Engineer: What surface of the target does this nanobody cover? The target is a nuclear transport factor 2 family protein from a Chloroflexota bacterium.

Target sequence: MAPLEIDPPTAARAFADAYFNLLRRGADGSLVLSRDHWRLEEATRDTFRFSAREEDAPDLEVRLDDVERLVWDRLPRQQVRSQIRFVLVSGDLWTFSGAVDESALPDRAVAP

Starting nanobody: EVQLVESGGGLVQAGGSLRLSCVASGIIISENYMAWYRQPPGNERDWVATIHEEETFYADSVKGRFTVSRDNAKNTLYLQMNSLEPEDTATYYCWDFNNSIWGQGTLVTVSS

In silico complex, binder last:
């Protein structure tokens, strides 16, 4: 199933009240998989702010000025989670995997 | 109903080799970020290797000695461990990042 580009308000609703684990892919080809989990706590016009579930993990903030596009990456075959991916202007990718609220997602992708 | 089951651990002499397997059921792992972690006795779980599609990533401590691979037809992840050292003694865990699922682990003991 093809990935869908979505806008920030749609992504915020899709995060819902669930915890997501995070994968970061650097523009340099580096990869960091985190075992920690984050929940969206606040979404404004300028930022998404996430709180960590694990006590020793830092909270996260993503400035929307740093985001080139947001992608919902549906996993159609016997998966229990899907992904919301932040494509950053730096070339970095931040992929959140978790229980996406599919009722928030449009029937078709929002084109830029 | 969804599980990852590791096998192939055991006692091996230093310099020896082992191949670990992780069989997935209830999910399909072919497009997922799949990883091996290990937990040495009395320590935290450390990252060992990751595979996604044809890309592989390794911790510095295992580069050149360990190889991660996947057989999509068997829905199975492998870790080939060569030139084993006593410091490789640990319980080895399979992890599916996309679904946030761990296996139960398989113990590897390397004697000097």
């Amino acid at each position: 199933m093809a990935p869908l580009e979505i806008d920030p308000p749609t992504a915020a609703r899709a995060f819902a009240d669930a915890y997501f684990n995070l994968l970061r892919r650097g523009a340099d080809g580096s990869l960091v998989l985190s075992r920690d989990h984050w929940r969206l706590e606040e979404a404004t016009r300028d930022t998404f702010r996430f709180s960590a579930r694990e006590e020793d993990a830092p909270d996260l903030e993503v400035r929307l000025d740093d985001v080139e596009r947001l992608v919902w990456d549906r996993l159609p075959r016997q998966q229990v989670r899907s992904q919301i991916r932040f494509v950053l202007v730096s070339g970095d990718l931040w992929t959140f995997s978790g229980a996406v609220d599919e009722s928030a997602l449009p029937d078709r992708a929002v084109a830029p | 109903e969804v599980q990852l089951v590791e096998s192939g651990g055991g006692l091996v002499q230093a310099g020896g080799s082992l191949r670990l397997s992780c069989v997935a059921s209830g999910i399909i792992i072919s497009e997922n970020y799949m990883a091996w972690y290990r937990q040495p006795p009395g320590n935290e779980r450390d990252w060992v290797a990751t595979i996604h599609e044809e890309e592989t990533f390794y911790a510095d401590s295992v580069k050149g000695r360990f190889t991660v691979s996947r057989d999509n037809a068997k829905n199975t992840l492998y870790l080939q461990m060569n030139s084993l050292e006593p410091e490789d003694t640990a319980t080895y865990y399979c992890w599916d990042f996309n679904n946030s699922i761990w296996g139960q682990g398989t113990l590897v003991t390397v004697s000097s």

Analyst: It covers a stretch of strands bearing leucines and polar side chains, along with neighboring loops rich in arginine and glutamine. The structures and binding effects described here all come from prediction rather than measurement. Numbering runs sequentially along each chain, without an antibody scheme. Each mutant is compared with the parent sequence, meaning the best design so far.

Engineer: Would the F97L mutant be preferred over the parent sequence for engaging the target?

Analyst: No, the parent is predicted to bind far better. In CDR3, F97 lies against target N21, L22, L23, L33 and S97. With leucine, the nanobody has no reliable placement, which suggests that the smaller, branched side chain cannot cover this patch as the flat ring does.

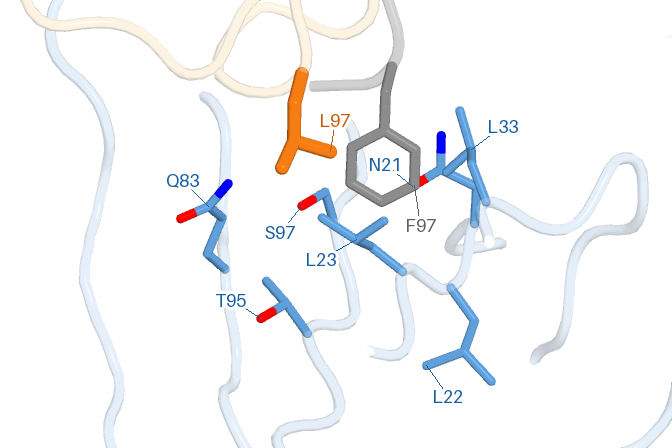
F97L, with the old side chain gray, the new one orange and target residues blue, including N21, L22, L23 and L33. Dashes in these pictures mark polar contacts in a single prediction; the text follows the consensus of the predictions, so the two can differ.

Engineer: How would N32H change the interaction with the target?

Analyst: It is expected to weaken it greatly. N32 in CDR1 hydrogen-bonds to target Q79, whereas the mutant has no clear binding position. Histidine can also form hydrogen bonds, but its bulkier ring may not reproduce the amide's geometry.

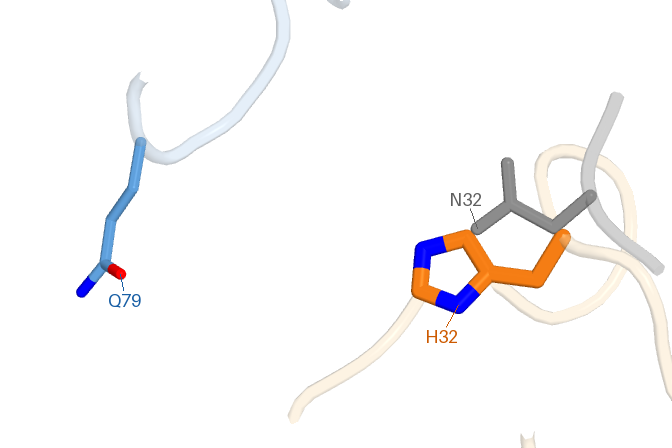
N32H beside target Q79.

Engineer: After W95Y, does binding go down?

Analyst: Yes, predicted binding drops sharply. W95 in CDR3 rests on target L33 and R35, and with tyrosine the arrangement of the complex becomes uncertain. Being aromatic is apparently not enough; the breadth of tryptophan's double ring may matter.

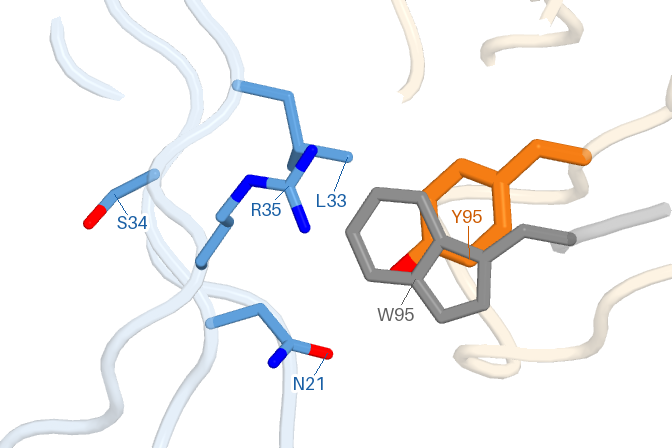
W95Y with target N21, L33, S34 and R35.

Engineer: Is the S100Y mutant predicted to be the better binder?

Analyst: No, it is predicted to be far worse. S100 in CDR3 sits against target R81, and the tyrosine mutant cannot be placed with confidence. A large ring may crowd a space that accommodates serine.

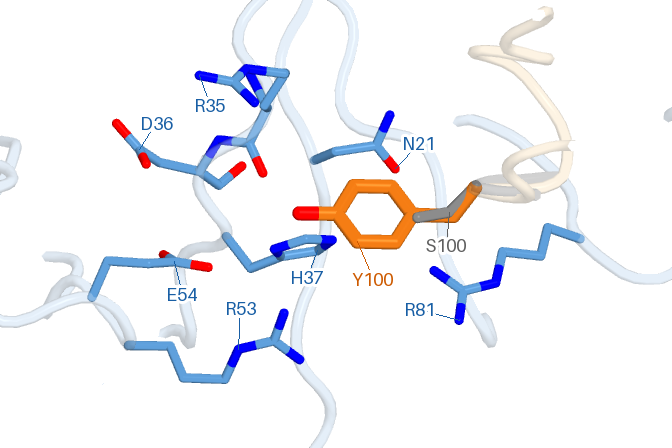
S100Y laid onto the parent's pose, near target N21, R35, H37 and R81.

Engineer: Would W95E be preferred over the parent sequence?

Analyst: No, the predictions strongly favor the parent. Tryptophan's packing on target L33 and R35 gives way to an unresolved complex. Glutamate could in principle pair with that arginine, but it probably sacrifices too much nonpolar surface.

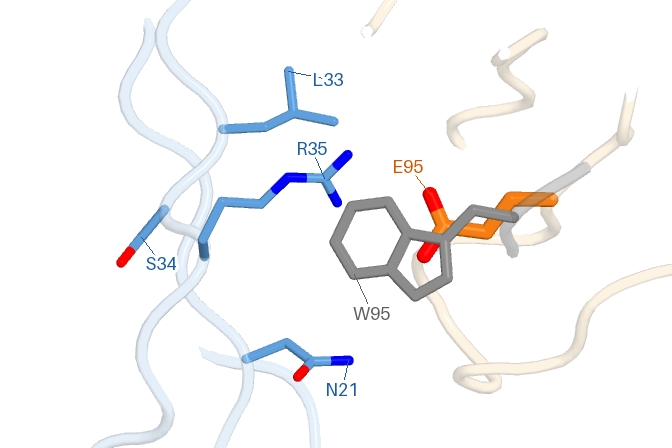
W95E with target N21, L33, S34 and R35.

Engineer: What would G26F do to the interaction?

Analyst: It would weaken it severely, according to the prediction. G26 in CDR1 only grazes target Q78, yet the mutant has no dependable binding position. So slight a contact does not explain the loss, though the loop may need glycine's backbone freedom or lack room for a ring.

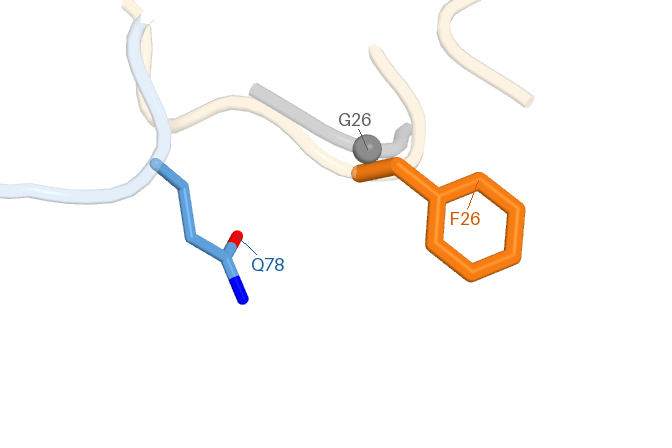
G26F laid onto the parent's pose, beside target Q78.

Engineer: Does binding fall with N98D?

Analyst: Yes, computed binding falls steeply. N98 in CDR3 has a backbone hydrogen bond with target S97, while the mutant settles into no convincing pose. Aspartate is nearly the same shape, so the added charge or the missing amide donor may be responsible. The backbone contact alone does not account for it.

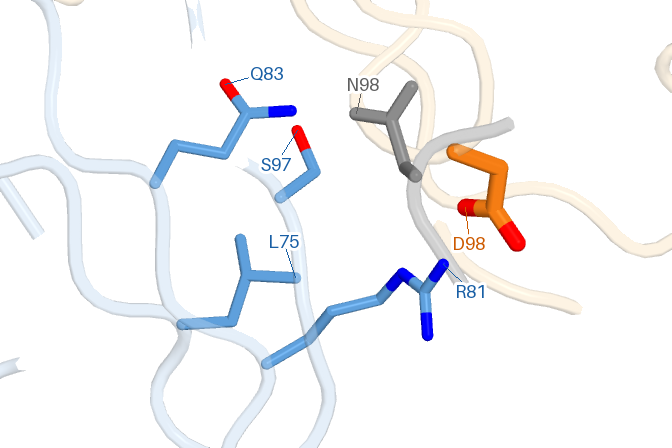
N98D among target L75, R81, Q83 and S97.

Engineer: Is E55D predicted to give the better binder?

Analyst: Yes, it is predicted to be better. E55 in CDR2 forms a salt bridge with target R25; aspartate keeps that bridge and also packs against the arginine. Binder Y33 gains a hydrogen bond to R25 while losing contact with target L31. The shorter acid may hold the arginine where both binder residues can reach it. E55D joins the parent sequence.

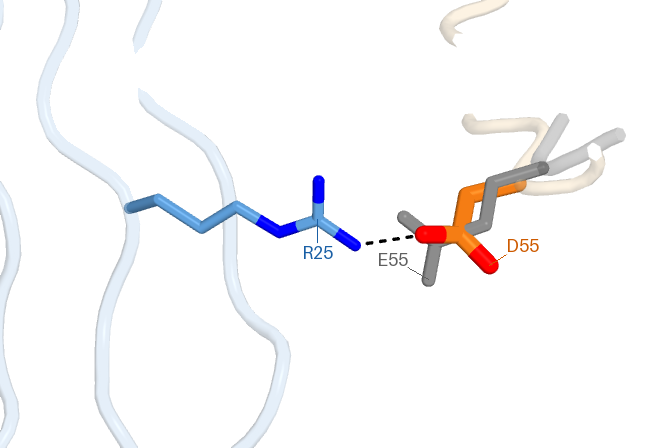
E55D beside target R25.

Engineer: Would adding T50V be preferred over this parent sequence?

Analyst: Yes, the mutant is modelled as binding better. Both side chains at this CDR2 position touch target L31, but valine swaps a hydroxyl for a methyl, which plausibly suits leucine. In the binder's framework, W47 gains contact with L31, and E44 and D46 form salt bridges with target R35. That arginine loses its packing with binder Y37 and W95, but also escapes the like charge of binder R45. T50V is carried forward.

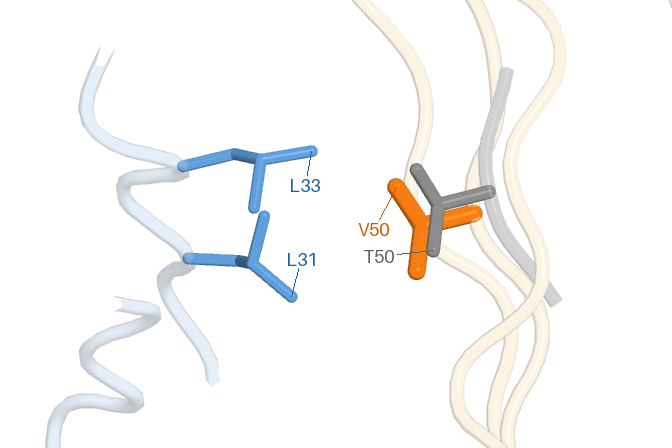
T50V with target L31 and L33.

Engineer: How would W95L alter the interaction?

Analyst: It is predicted to weaken it greatly. W95 now lies against target N21 and L33, whereas leucine makes no lasting contact. Binder I28, Y33 and W47 lose contacts too. Together with the tyrosine and glutamate mutants, this suggests a need for tryptophan's size and shape, beyond hydrophobicity alone.

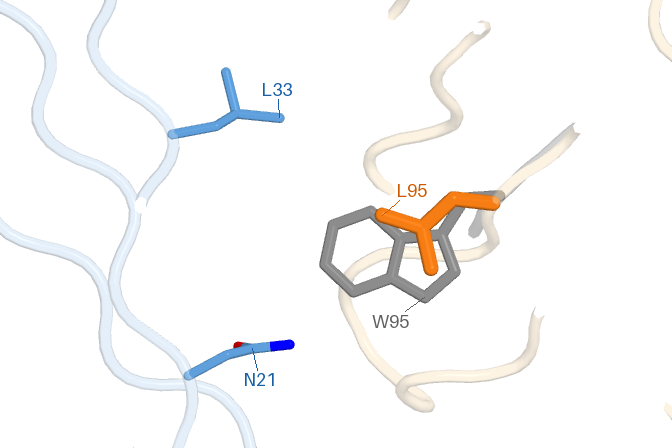
W95L with target N21 and L33.

Engineer: After S100D, does binding go down?

Analyst: No, predicted binding goes up instead. In this parent, serine hydrogen-bonds to target N21. Aspartate hydrogen-bonds to target H37 and both packs against and forms a salt bridge with target R81, so a compact acid seems to suit this spot. Target R35 trades its bridges with binder E44 and D46 for packing with Y37 and W102, and is again near binder R45. S100D is kept.

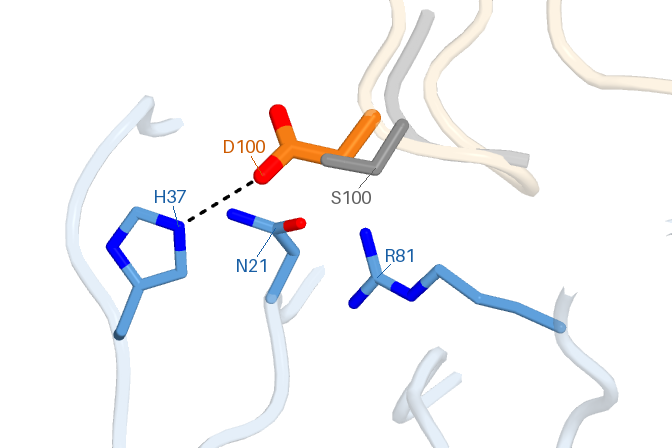
S100D with target N21, H37 and R81.

Engineer: Is the Y33R mutant predicted to bind better?

Analyst: No, it is predicted to bind much worse. Y33 in CDR1 rests on target L23 and R25 and hydrogen-bonds to the latter. With arginine, no trustworthy pose emerges, perhaps because the ring is gone and a positive charge would face R25.

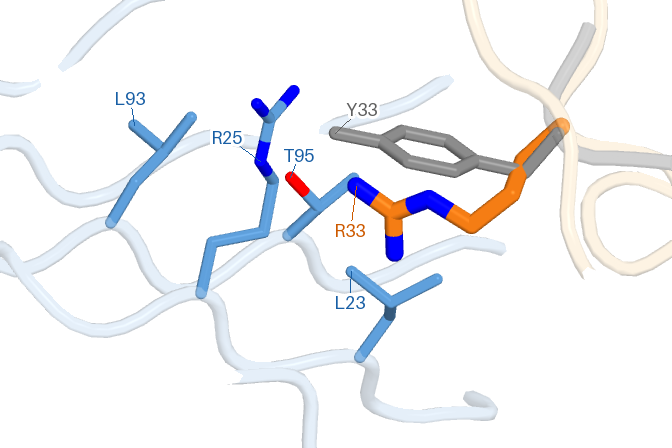
Y33R laid onto the parent's pose, near target L23, R25, L93 and T95.

Engineer: Would Y33F be preferred over the parent sequence?

Analyst: No, the parent is expected to bind better. Phenylalanine keeps the packing on target L23 and R25 but lacks the hydroxyl for the hydrogen bond. Binder N98 also loses touch with target Q83. The loss is milder than with arginine, suggesting that ring and hydroxyl both contribute.

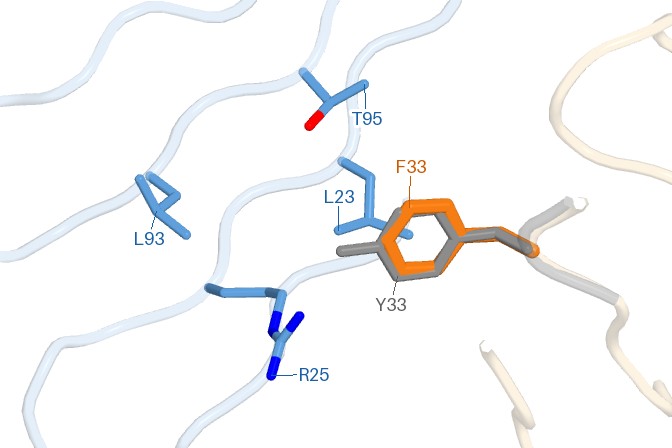
Y33F with target L23, R25, L93 and T95.

Engineer: How would I28Q change the interaction?

Analyst: It likely wouldn't; predicted binding is about the same. Either CDR1 residue packs against target Q78 and has backbone hydrogen bonds with Q78 and Q79. This reliance on backbone may explain why a polar side chain is tolerated. The parent sequence retains I28.

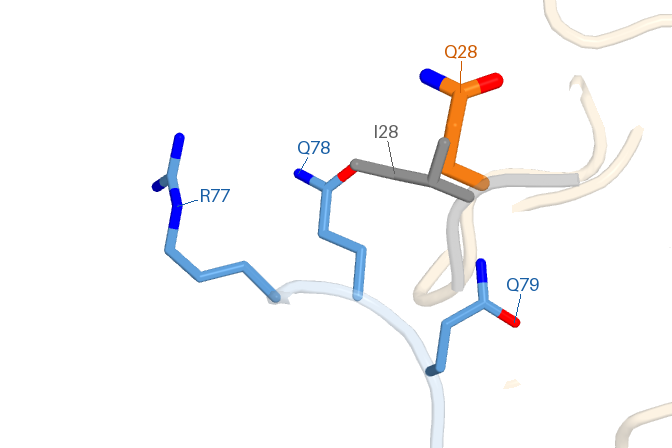
I28Q alongside target R77, Q78 and Q79.

Engineer: Does binding decrease with N98G?

Analyst: Yes, by a large predicted margin. Glycine preserves the backbone hydrogen bond with target S97 but loses asparagine's packing on target Q83. Binder I28 also loses its hold on target Q78 and Q79. A missing side chain and a more flexible CDR3 may loosen this whole edge of the interface.

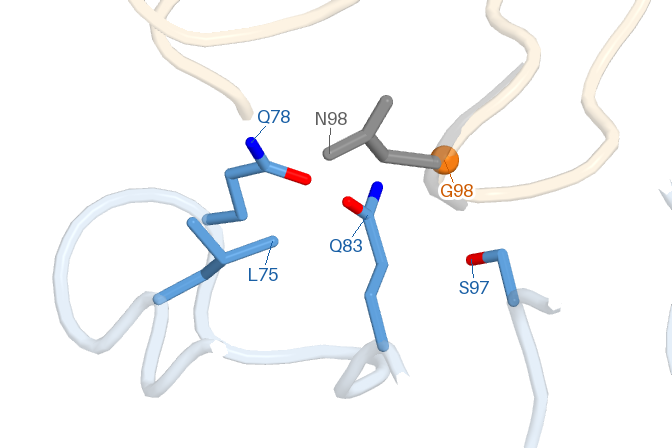
N98G with target L75, Q78, Q83 and S97.

Engineer: Is the D100T mutant predicted to be the better binder?

Analyst: No, it is predicted to be far worse. Threonine only brushes target N21, H37 and R81, without aspartate's hydrogen bond or salt bridge. Binder N98 gains a backbone hydrogen bond with R81, but binder I28 and N99 lose hydrogen bonds to the same target loop. This supports the inference that negative charge matters here.

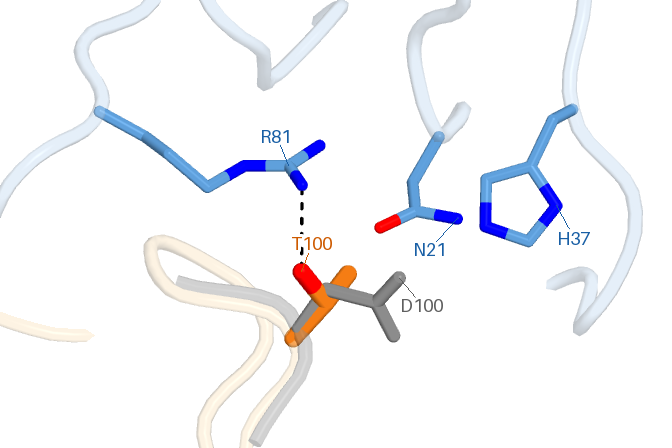
D100T with target N21, H37 and R81.

Engineer: Which design comes out best overall?

Analyst: The one carrying the substitutions T50V/E55D/S100D. It is predicted to bind far better than the starting nanobody, and its interface is modelled with confidence.

Its sequence: EVQLVESGGGLVQAGGSLRLSCVASGIIISENYMAWYRQPPGNERDWVAVIHEEDTFYADSVKGRFTVSRDNAKNTLYLQMNSLEPEDTATYYCWDFNNDIWGQGTLVTVSS

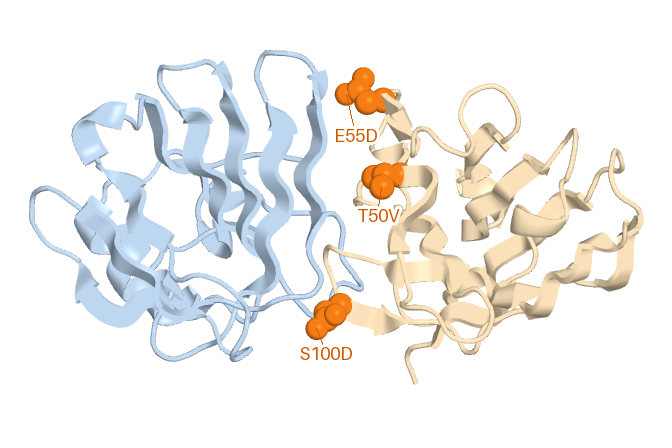
The whole final complex, with the target pale blue, the binder pale orange and the T50V/E55D/S100D side chains as orange spheres.

Engineer: What does this target want from a binder?

Analyst: The predictions favor large aromatic side chains over the target's strands: binder W95 and F97 on the patch around target N21 and L33, and binder Y33 on target L23, with its hydroxyl reaching R25. A small nonpolar valine at binder position 50 suits target L31. Around this core, they favor short acids facing arginines, with binder D55 at target R25 and binder D100 at target R81 and H37.

The target loop from Q78 to R81 is held by binder N32, N99 and the backbone at position 28, where isoleucine and glutamine serve comparably. The predictions also favor keeping binder G26 and N98. They argue against smaller side chains at 95 or 97, histidine at 32, a positive charge or a missing hydroxyl at 33, and tyrosine or threonine at 100. Acids need a specific partner in the right geometry: despite the target's many arginines, one at 95 or 98 is predicted to weaken binding greatly.